Interviewer: A phenylalanine juts from a helix at this site on our target, a dinitrogenase iron-molybdenum cofactor biosynthesis domain-containing protein.

The target's sequence is: MRIAVASSDGKNVDLHFGKARSICIFDFDEEGNNKSFIEKRKVEFEPGQKHQWMKTLDVIQDCDIMICVQTGFKSKFGIEEAGIKLVEDEGPIDDVLNRYIEHYKFMKSPL

The starting minibinder, 90 residues long, is: LSGLSDAEIKARAAREVRRIHARANRENRRLAGTDDDDAFTAIWQRMKREFARAARRYGVEIWYDIQAVERDGGLFFNLVTFKIAVLRNQ

Here is the predicted structure of the unmutated complex.
Amino acid sequence: MRIAVASSDGKNVDLHFGKARSICIFDFDEEGNNKSFIEKRKVEFEPGQKHQWMKTLDVIQDCDIMICVQTGFKSKFGIEEAGIKLVEDEGPIDDVLNRYIEHYKFMKSPL
Amino acid sequence: LSGLSDAEIKARAAREVRRIHARANRENRRLAGTDDDDAFTAIWQRMKREFARAARRYGVEIWYDIQAVERDGGLFFNLVTFKIAVLRNQ
């Protein structure tokens, strides 16, 4: 699965979805239980305009999950209509990825 | 919480989760037909804070998947699934 995270510094998930000018891409191999960094992507927003979350969506079309600090409810709906799960979390990227992977495995289990 | 089994704790926490979710969606229904994203976002953020408060109150982790969907001309929180894990002293 491919995981996008909103990060200004490549170390922390620290950006709101609508303001995420920088996005780090990771792949998680469920069979190998392995995550790897793929690339950093830039999002070009128009100066002085708000609510440009569709530009972010264009950048992450190949992703299964987007993790950001927060999003507006309309943008959550729009991203999820595009088939991308939106998750709100923050902090060191490795911790955020591990929490989501644990969540994914737990919710997938029959218990 | 003293004297309750894990199953009893889970049941109480689950009822609280369902109550919090139902309240949030009643508030969403009152906003149906409006274009006030900030108001919908505030309801979403409050619901998450209330889940976190319930988790602390019952000594549990609350794991949930909520989808934003369109229903009856408004936006709705579809609680796709949730699971409750009782925290043990670890």
């Amino acid at each position: 699965m491919r995981i996008a995270v909103a990060s200004s510094d490549g170390k922390n998930v620290d950006l709101h979805f609508g303001k995420a000018r920088s996005i780090c891409i990771f792949d998680f191999d469920e069979e190998g239980n392995n995550k790897s960094f793929i690339e950093k992507r830039k999002v070009e927003f128009e100066p002085g305009q708000k609510h440009q979350w569709m530009k972010t969506l264009d950048v992450i079309q190949d992703c299964d999950i987007m993790i950001c600090v927060q999003t507006g409810f309309k943008s959550k709906f729009g991203i999820e209509e595009a088939g991308i799960k939106l998750v709100e979390d923050e902090g060191p990227i490795d911790d955020v990825l591990n929490r989501y992977i644990e969540h994914y495995k737990f919710m997938k289990s029959p218990l | 919480l003293s004297g309750l089994s894990d199953a009893e704790i889970k049941a109480r926490a689950a009822r609280e989760v369902r109550r919090i979710h139902a309240r949030a969606n009643r508030e969403n229904r009152r906003l149906a037909g409006t274009d006030d994203d900030d108001a919908f976002t505030a309801i979403w953020q409050r619901m998450k804070r209330e889940f976190a408060r319930a988790a602390r109150r019952y000594g549990v982790e609350i794991w949930y998947d909520i989808q934003a969907v369109e229903r009856d001309g408004g936006l709705f929180f579809n609680l796709v699934t949730f699971k409750i894990a009782v925290l043990r002293n670890q």

How do the two meet?

Designer: Every structure and binding outcome here comes from prediction, not measurement. That phenylalanine is the target's Phe73, and the binder's second helix and two strands gather around it. The strands also reach another target helix, which carries His103, Phe106 and Met107.

Interviewer: Where does the binder's Phe77→Met variant stand against the start?

Designer: Far ahead in predicted binding, so it becomes the best design so far. Both side chains rest against target Phe73 from the second strand, but with methionine, binder Trp44 also reaches Phe73 and binder Leu75 reaches target Lys74. A flexible chain may let its neighbours settle better than a rigid ring does.

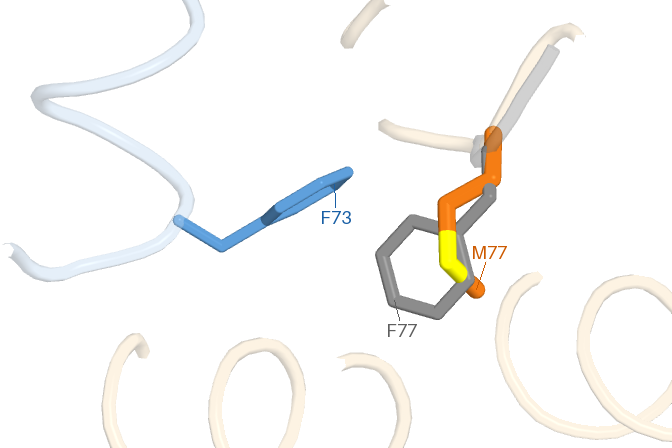
Binder Phe77→Met beside target Phe73, with the old side chain gray, the new one orange and the target's residues blue. Here and below, any dashes link polar atoms that lie close in one sampled model; a bond that most other predictions lack is treated as absent in the text.

Interviewer: Building on that, is Lys48→His likely to gain or lose affinity?

Designer: It is predicted to lose a great deal. Lys48, on the second helix, forms a salt bridge with target Glu88, whereas the shorter, mostly uncharged histidine finds no lasting partner. Binder Lys83 also loses a hydrogen bond to the backbone of target Met107.

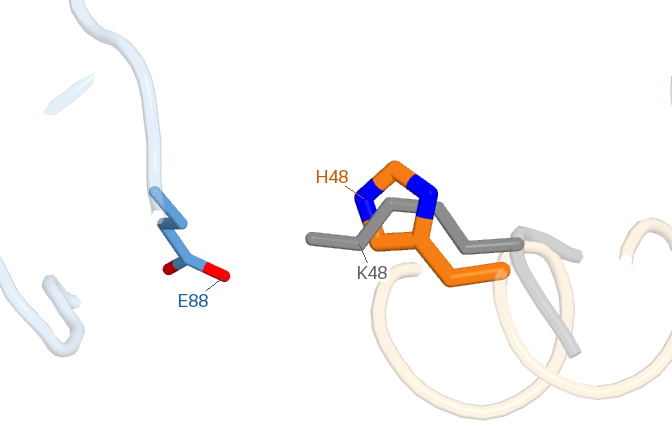
Binder Lys48→His, shown with target Glu88.

Interviewer: Would Glu70→Ile loosen the binder's grip?

Designer: No, the modelled grip stays about the same, and the change is not kept. Either side chain lies against the target's own Phe77 from the first strand, so the contact seems not to need a charge.

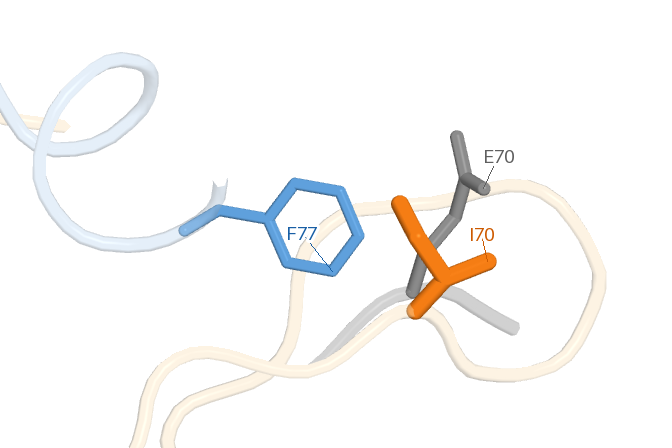
Binder Glu70→Ile, shown with target Phe77.

Interviewer: How does the binder's Met77→Gly compare with the best design so far?

Designer: It falls far behind in the predictions. Lacking a side chain, glycine hardly reaches target Phe73, and probably leaves a hollow while making the strand floppier. Binder Ile66 gains contact with target Lys76, but binder Thr81 parts from target Met107.

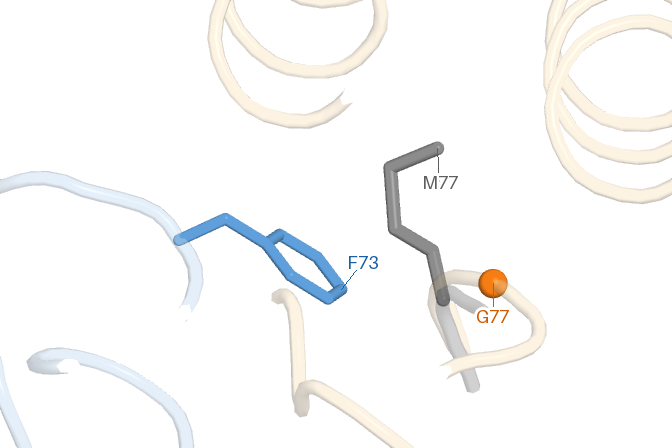
Binder Met77→Gly, shown with target Phe73.

Interviewer: Should Asp65→Asn raise or lower affinity?

Designer: A steep drop is expected. Asp65, on the first strand, makes a salt bridge to target Lys85 and a hydrogen bond to target His103. Asparagine manages only a hydrogen bond to Lys85. Since the two are nearly the same size, the negative charge looks important.

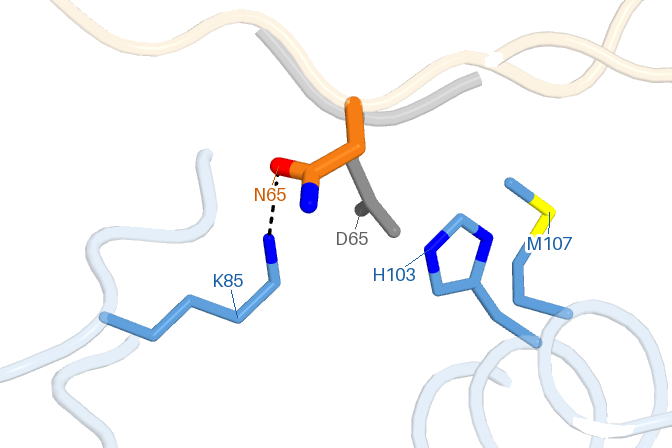
Binder Asp65→Asn among target Lys85, His103 and Met107.

Interviewer: If Thr41→Trp were made, would it lose grip?

Designer: Yes, the predicted grip loosens greatly. Thr41, on the second helix, hydrogen-bonds to the backbone of target Phe73. Tryptophan trades that for contact with target Gln70, Thr71 and Glu88. Its bulk appears to disturb the neighbours: binder Asp37 stops leaning on target Lys74, binder Trp44 leaves Thr71, and binder Gln45 loses its hydrogen bond to Glu88.

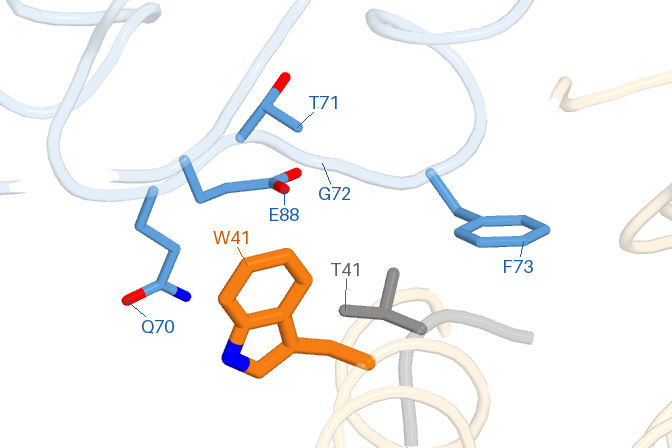
Binder Thr41→Trp with target Gln70, Thr71, Gly72, Phe73 and Glu88.

Interviewer: Where does Gln67→His stand?

Designer: About level with the best design so far in computed binding, so glutamine stays. Both residues only graze target Glu80 from the first strand, which presumably leaves little to win or lose.

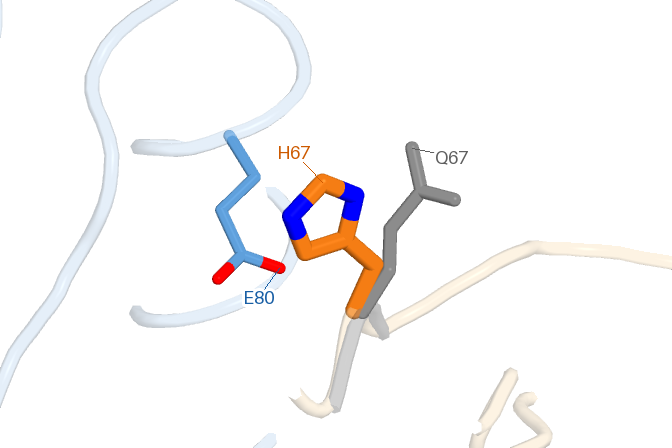
Binder Gln67→His, shown with target Glu80.

Interviewer: What is the likely effect of Trp44→Met on affinity?

Designer: A predicted loss. From the second helix, Trp44 spreads across target Thr71, Phe73, Lys76 and Glu88, while methionine covers only Phe73 and Lys76. Binder Asp65 and Ile66 nestle against target Lys85 and Lys76 respectively, but that apparently cannot replace the broad ring.

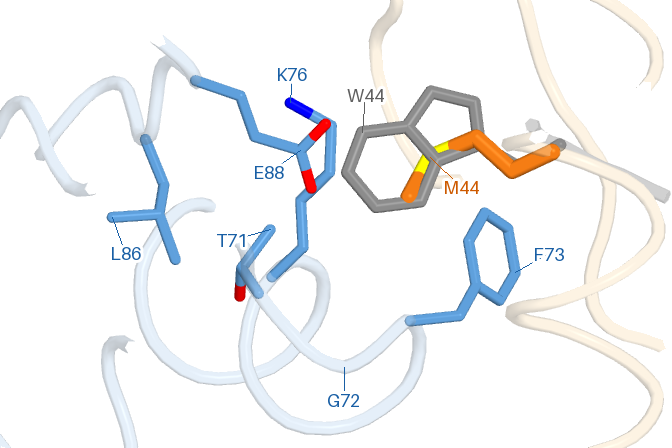
Binder Trp44→Met with target Thr71, Phe73, Lys76, Leu86 and Glu88.

Interviewer: Would Trp63→Ile weaken the hold on the target?

Designer: No, the computed hold is much the same, and tryptophan remains. On the first strand, it lies over target Glu102, His103 and Phe106. Isoleucine keeps the latter two and exchanges Glu102 for Met107, suggesting that a smaller hydrophobic group serves this patch too.

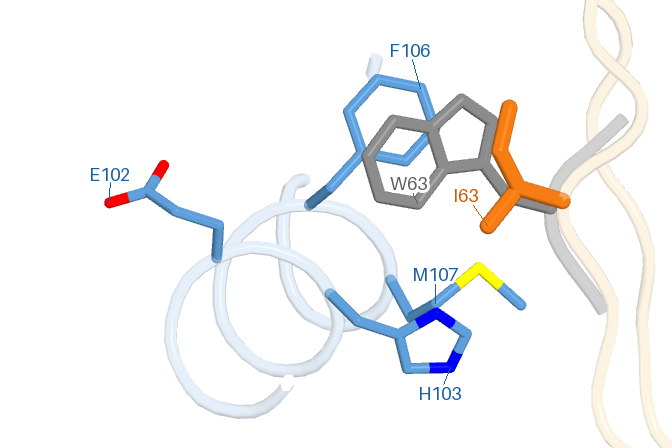
Binder Trp63→Ile with target Glu102, His103, Phe106 and Met107.

Interviewer: Does Gln67→Asn come out ahead or behind?

Designer: It is predicted to be roughly level and is not carried forward. Asparagine merely brushes target Lys76 and Glu80. Binder Trp44 swaps its packing against target Thr71 and Glu88 for a hydrogen bond to Glu88, and binder Gln45 meets target Gln70, with no evident net effect.

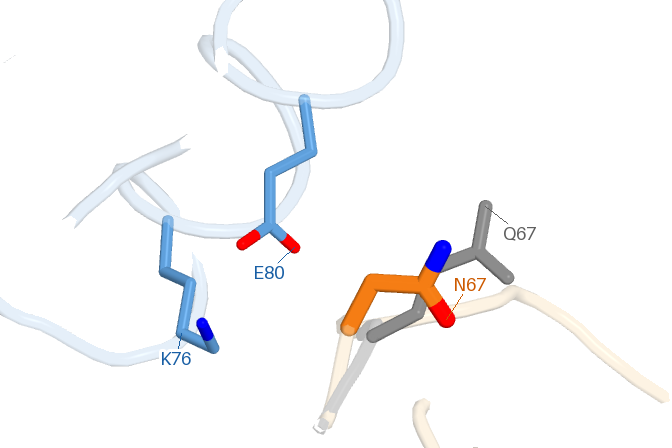
Binder Gln67→Asn near target Lys76 and Glu80.

Interviewer: Is Leu75→Tyr likely to gain or lose affinity?

Designer: Likely neither; predicted affinity holds, and leucine stays. Both residues touch target Phe73, Lys74 and Phe77 from the second strand, so the ring and hydroxyl find no new partner.

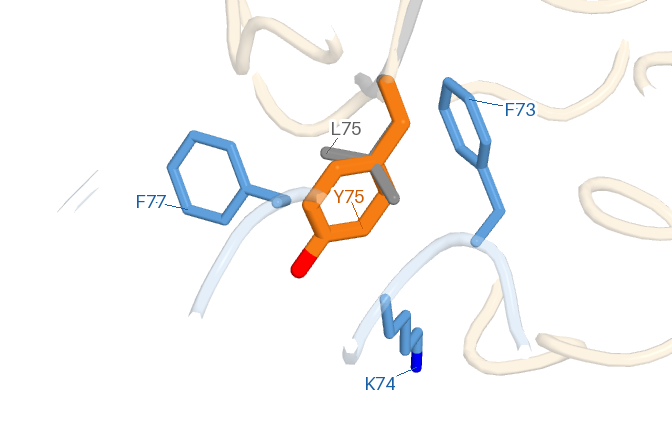
Binder Leu75→Tyr with target Phe73, Lys74 and Phe77.

Interviewer: Would the grip slacken with Asp35→Glu?

Designer: Yes, it is expected to. Asp35 sits in a binder loop and forms a salt bridge with target Lys74, which glutamate scarcely contacts. The charge is unchanged, so the extra length probably puts it in a less useful place.

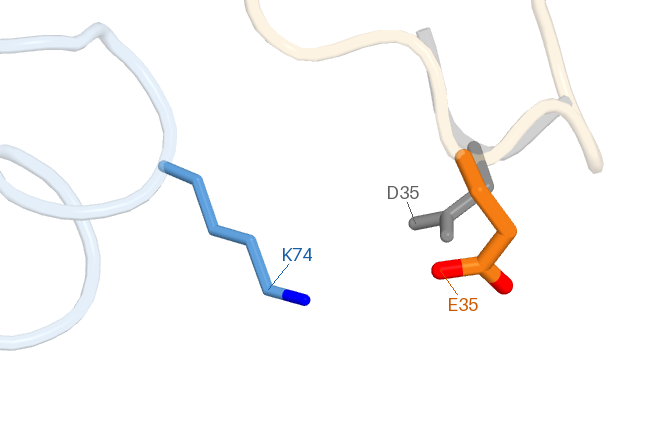
Binder Asp35→Glu, shown with target Lys74.

Interviewer: How does Lys83→Arg rank against the best design so far?

Designer: About even in modelled binding, so lysine is retained. From the second strand, both hydrogen-bond to the backbone of target Phe106, Met107 and Ser109, around a helix end where positive charge is generally welcome. Arginine adds contact with target Leu111 and another bond to Ser109, perhaps offset by binder Trp44 slipping off target Thr71 and Glu88.

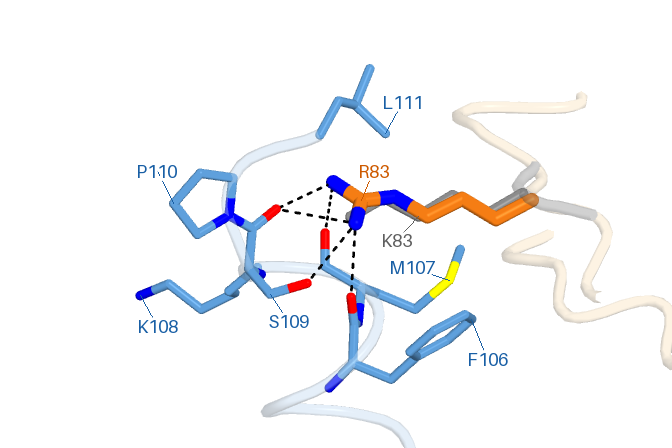
Binder Lys83→Arg beside the target stretch from Phe106 to Leu111.

Interviewer: Which way should affinity move with Tyr64→Thr?

Designer: Sharply down, by the prediction, and the contacts don't explain it well. Either first-strand residue only skims target His103 and Met107. Binder Trp63 loses target Glu102, but that contact also disappears harmlessly in Trp63→Ile. Tyrosine may instead support the binder's own fold.

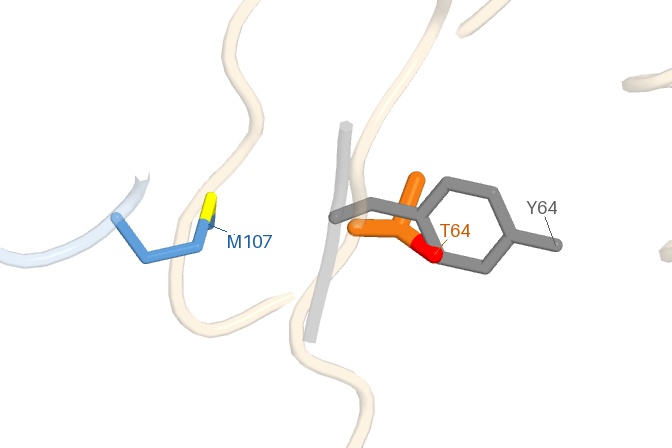
Binder Tyr64→Thr, shown with target Met107.

Interviewer: Would a Phe76→Leu variant lose grip?

Designer: No, its predicted grip tightens, and it becomes the best design so far. This second-strand position has only glancing contact with target Phe73 before and after, so the interface offers no clear reason. Leucine might simply sit better within the binder.

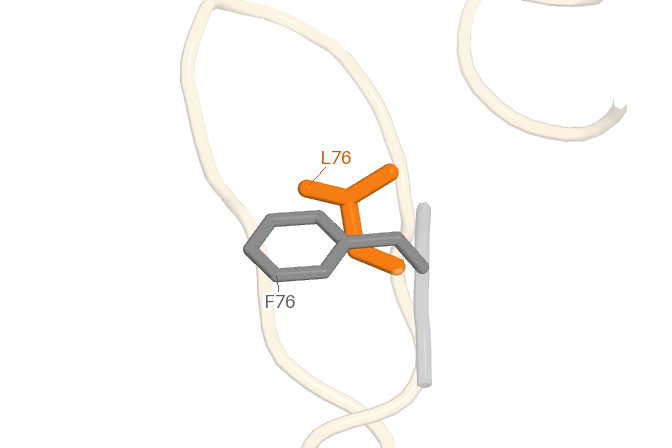
Binder Phe76→Leu, with no target residue near enough to draw.

Interviewer: With that leucine in place, where does Trp63→Phe stand?

Designer: Roughly level in computed binding, so tryptophan stays. The smaller ring gives up target Glu102 but still covers target His103 and Phe106. Isoleucine keeps that same pair, so those look like the contacts that matter here.

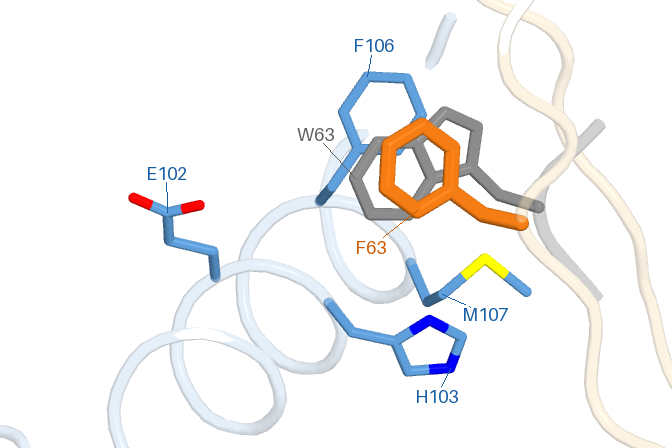
Binder Trp63→Phe with target Glu102, His103, Phe106 and Met107.

Interviewer: Is Asn78→Met likely to gain or lose affinity?

Designer: It is predicted to gain, and becomes the best design so far. Asparagine has no consistent target contact, while methionine lays a hydrophobic chain against target Phe73. Binder Leu76 now engages target Phe73 and Phe77, binder Leu75 lets go of both and of target Lys74, and binder Trp44 reaches target Leu86. The second strand seems to reseat itself, so the benefit may extend beyond methionine's own contact.

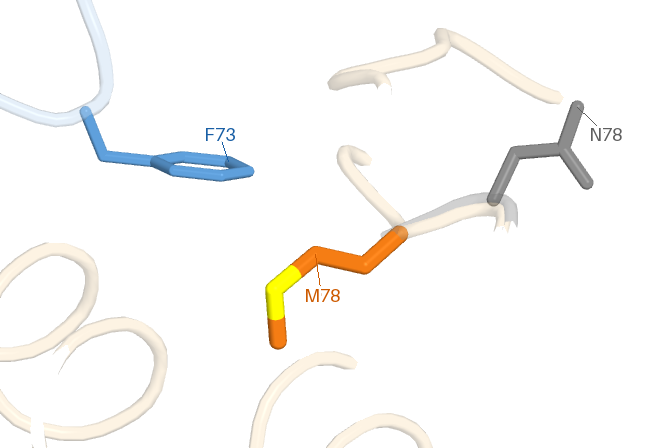
Binder Asn78→Met, shown with target Phe73.

Interviewer: If Trp44→Phe were made, would the binder lose grip?

Designer: Yes, the modelled grip loosens, so tryptophan is kept. Phenylalanine still meets target Phe73, Lys76 and Glu88, but falls short of Thr71 and Leu86, and a new contact between binder Leu76 and target Lys74 does not make up for it. As with methionine at this position, the smaller side chain seems to cover too little of the surface.

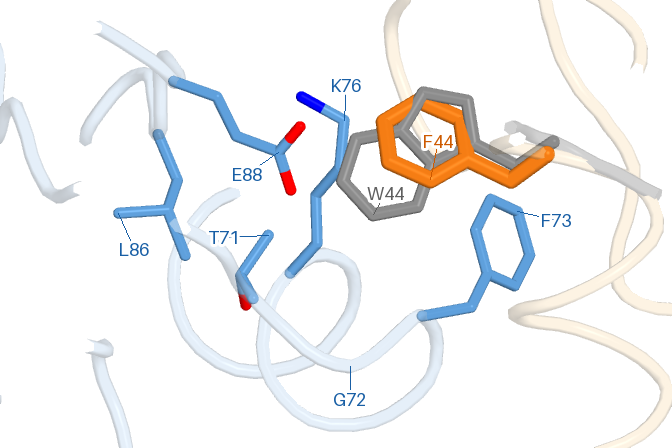
Binder Trp44→Phe with target Thr71, Phe73, Lys76, Leu86 and Glu88.

Interviewer: Which design ranks highest overall?

Designer: The one combining Phe77→Met, Phe76→Leu and Asn78→Met, all on the binder's second strand. Its predicted binding is far better than the start's, and its interface is modelled with confidence.

Its sequence is: LSGLSDAEIKARAAREVRRIHARANRENRRLAGTDDDDAFTAIWQRMKREFARAARRYGVEIWYDIQAVERDGGLLMMLVTFKIAVLRNQ

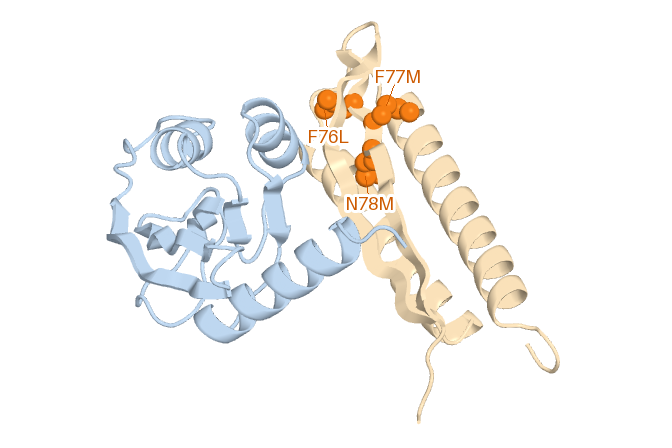
The whole final complex, with the target pale blue, the binder pale orange and the side chains that differ from the start as orange spheres.

Interviewer: What does this target want from a binder?

Designer: The predictions favor hydrophobic cover around target Phe73, with the broad ring of binder Trp44 on the helix and the nonaromatic Leu76, Met77 and Met78 along the strand. Around that, they favor well-placed charges: binder Asp35 facing target Lys74, binder Lys48 facing target Glu88, and binder Asp65 facing target Lys85 and His103. The small, polar binder Thr41 suits the backbone of target Phe73, and either lysine or arginine at binder position 83 suits the target's helix end. Binder position 63 accepts several hydrophobic shapes, while 67, 70 and 75 tolerate the changes tried.

On the binder, the predictions argue against removing the charge at 48 or 65, lengthening Asp35, crowding position 41, shrinking Trp44 or stripping the side chain from 77. They also favor keeping Tyr64, even though it hardly meets the target.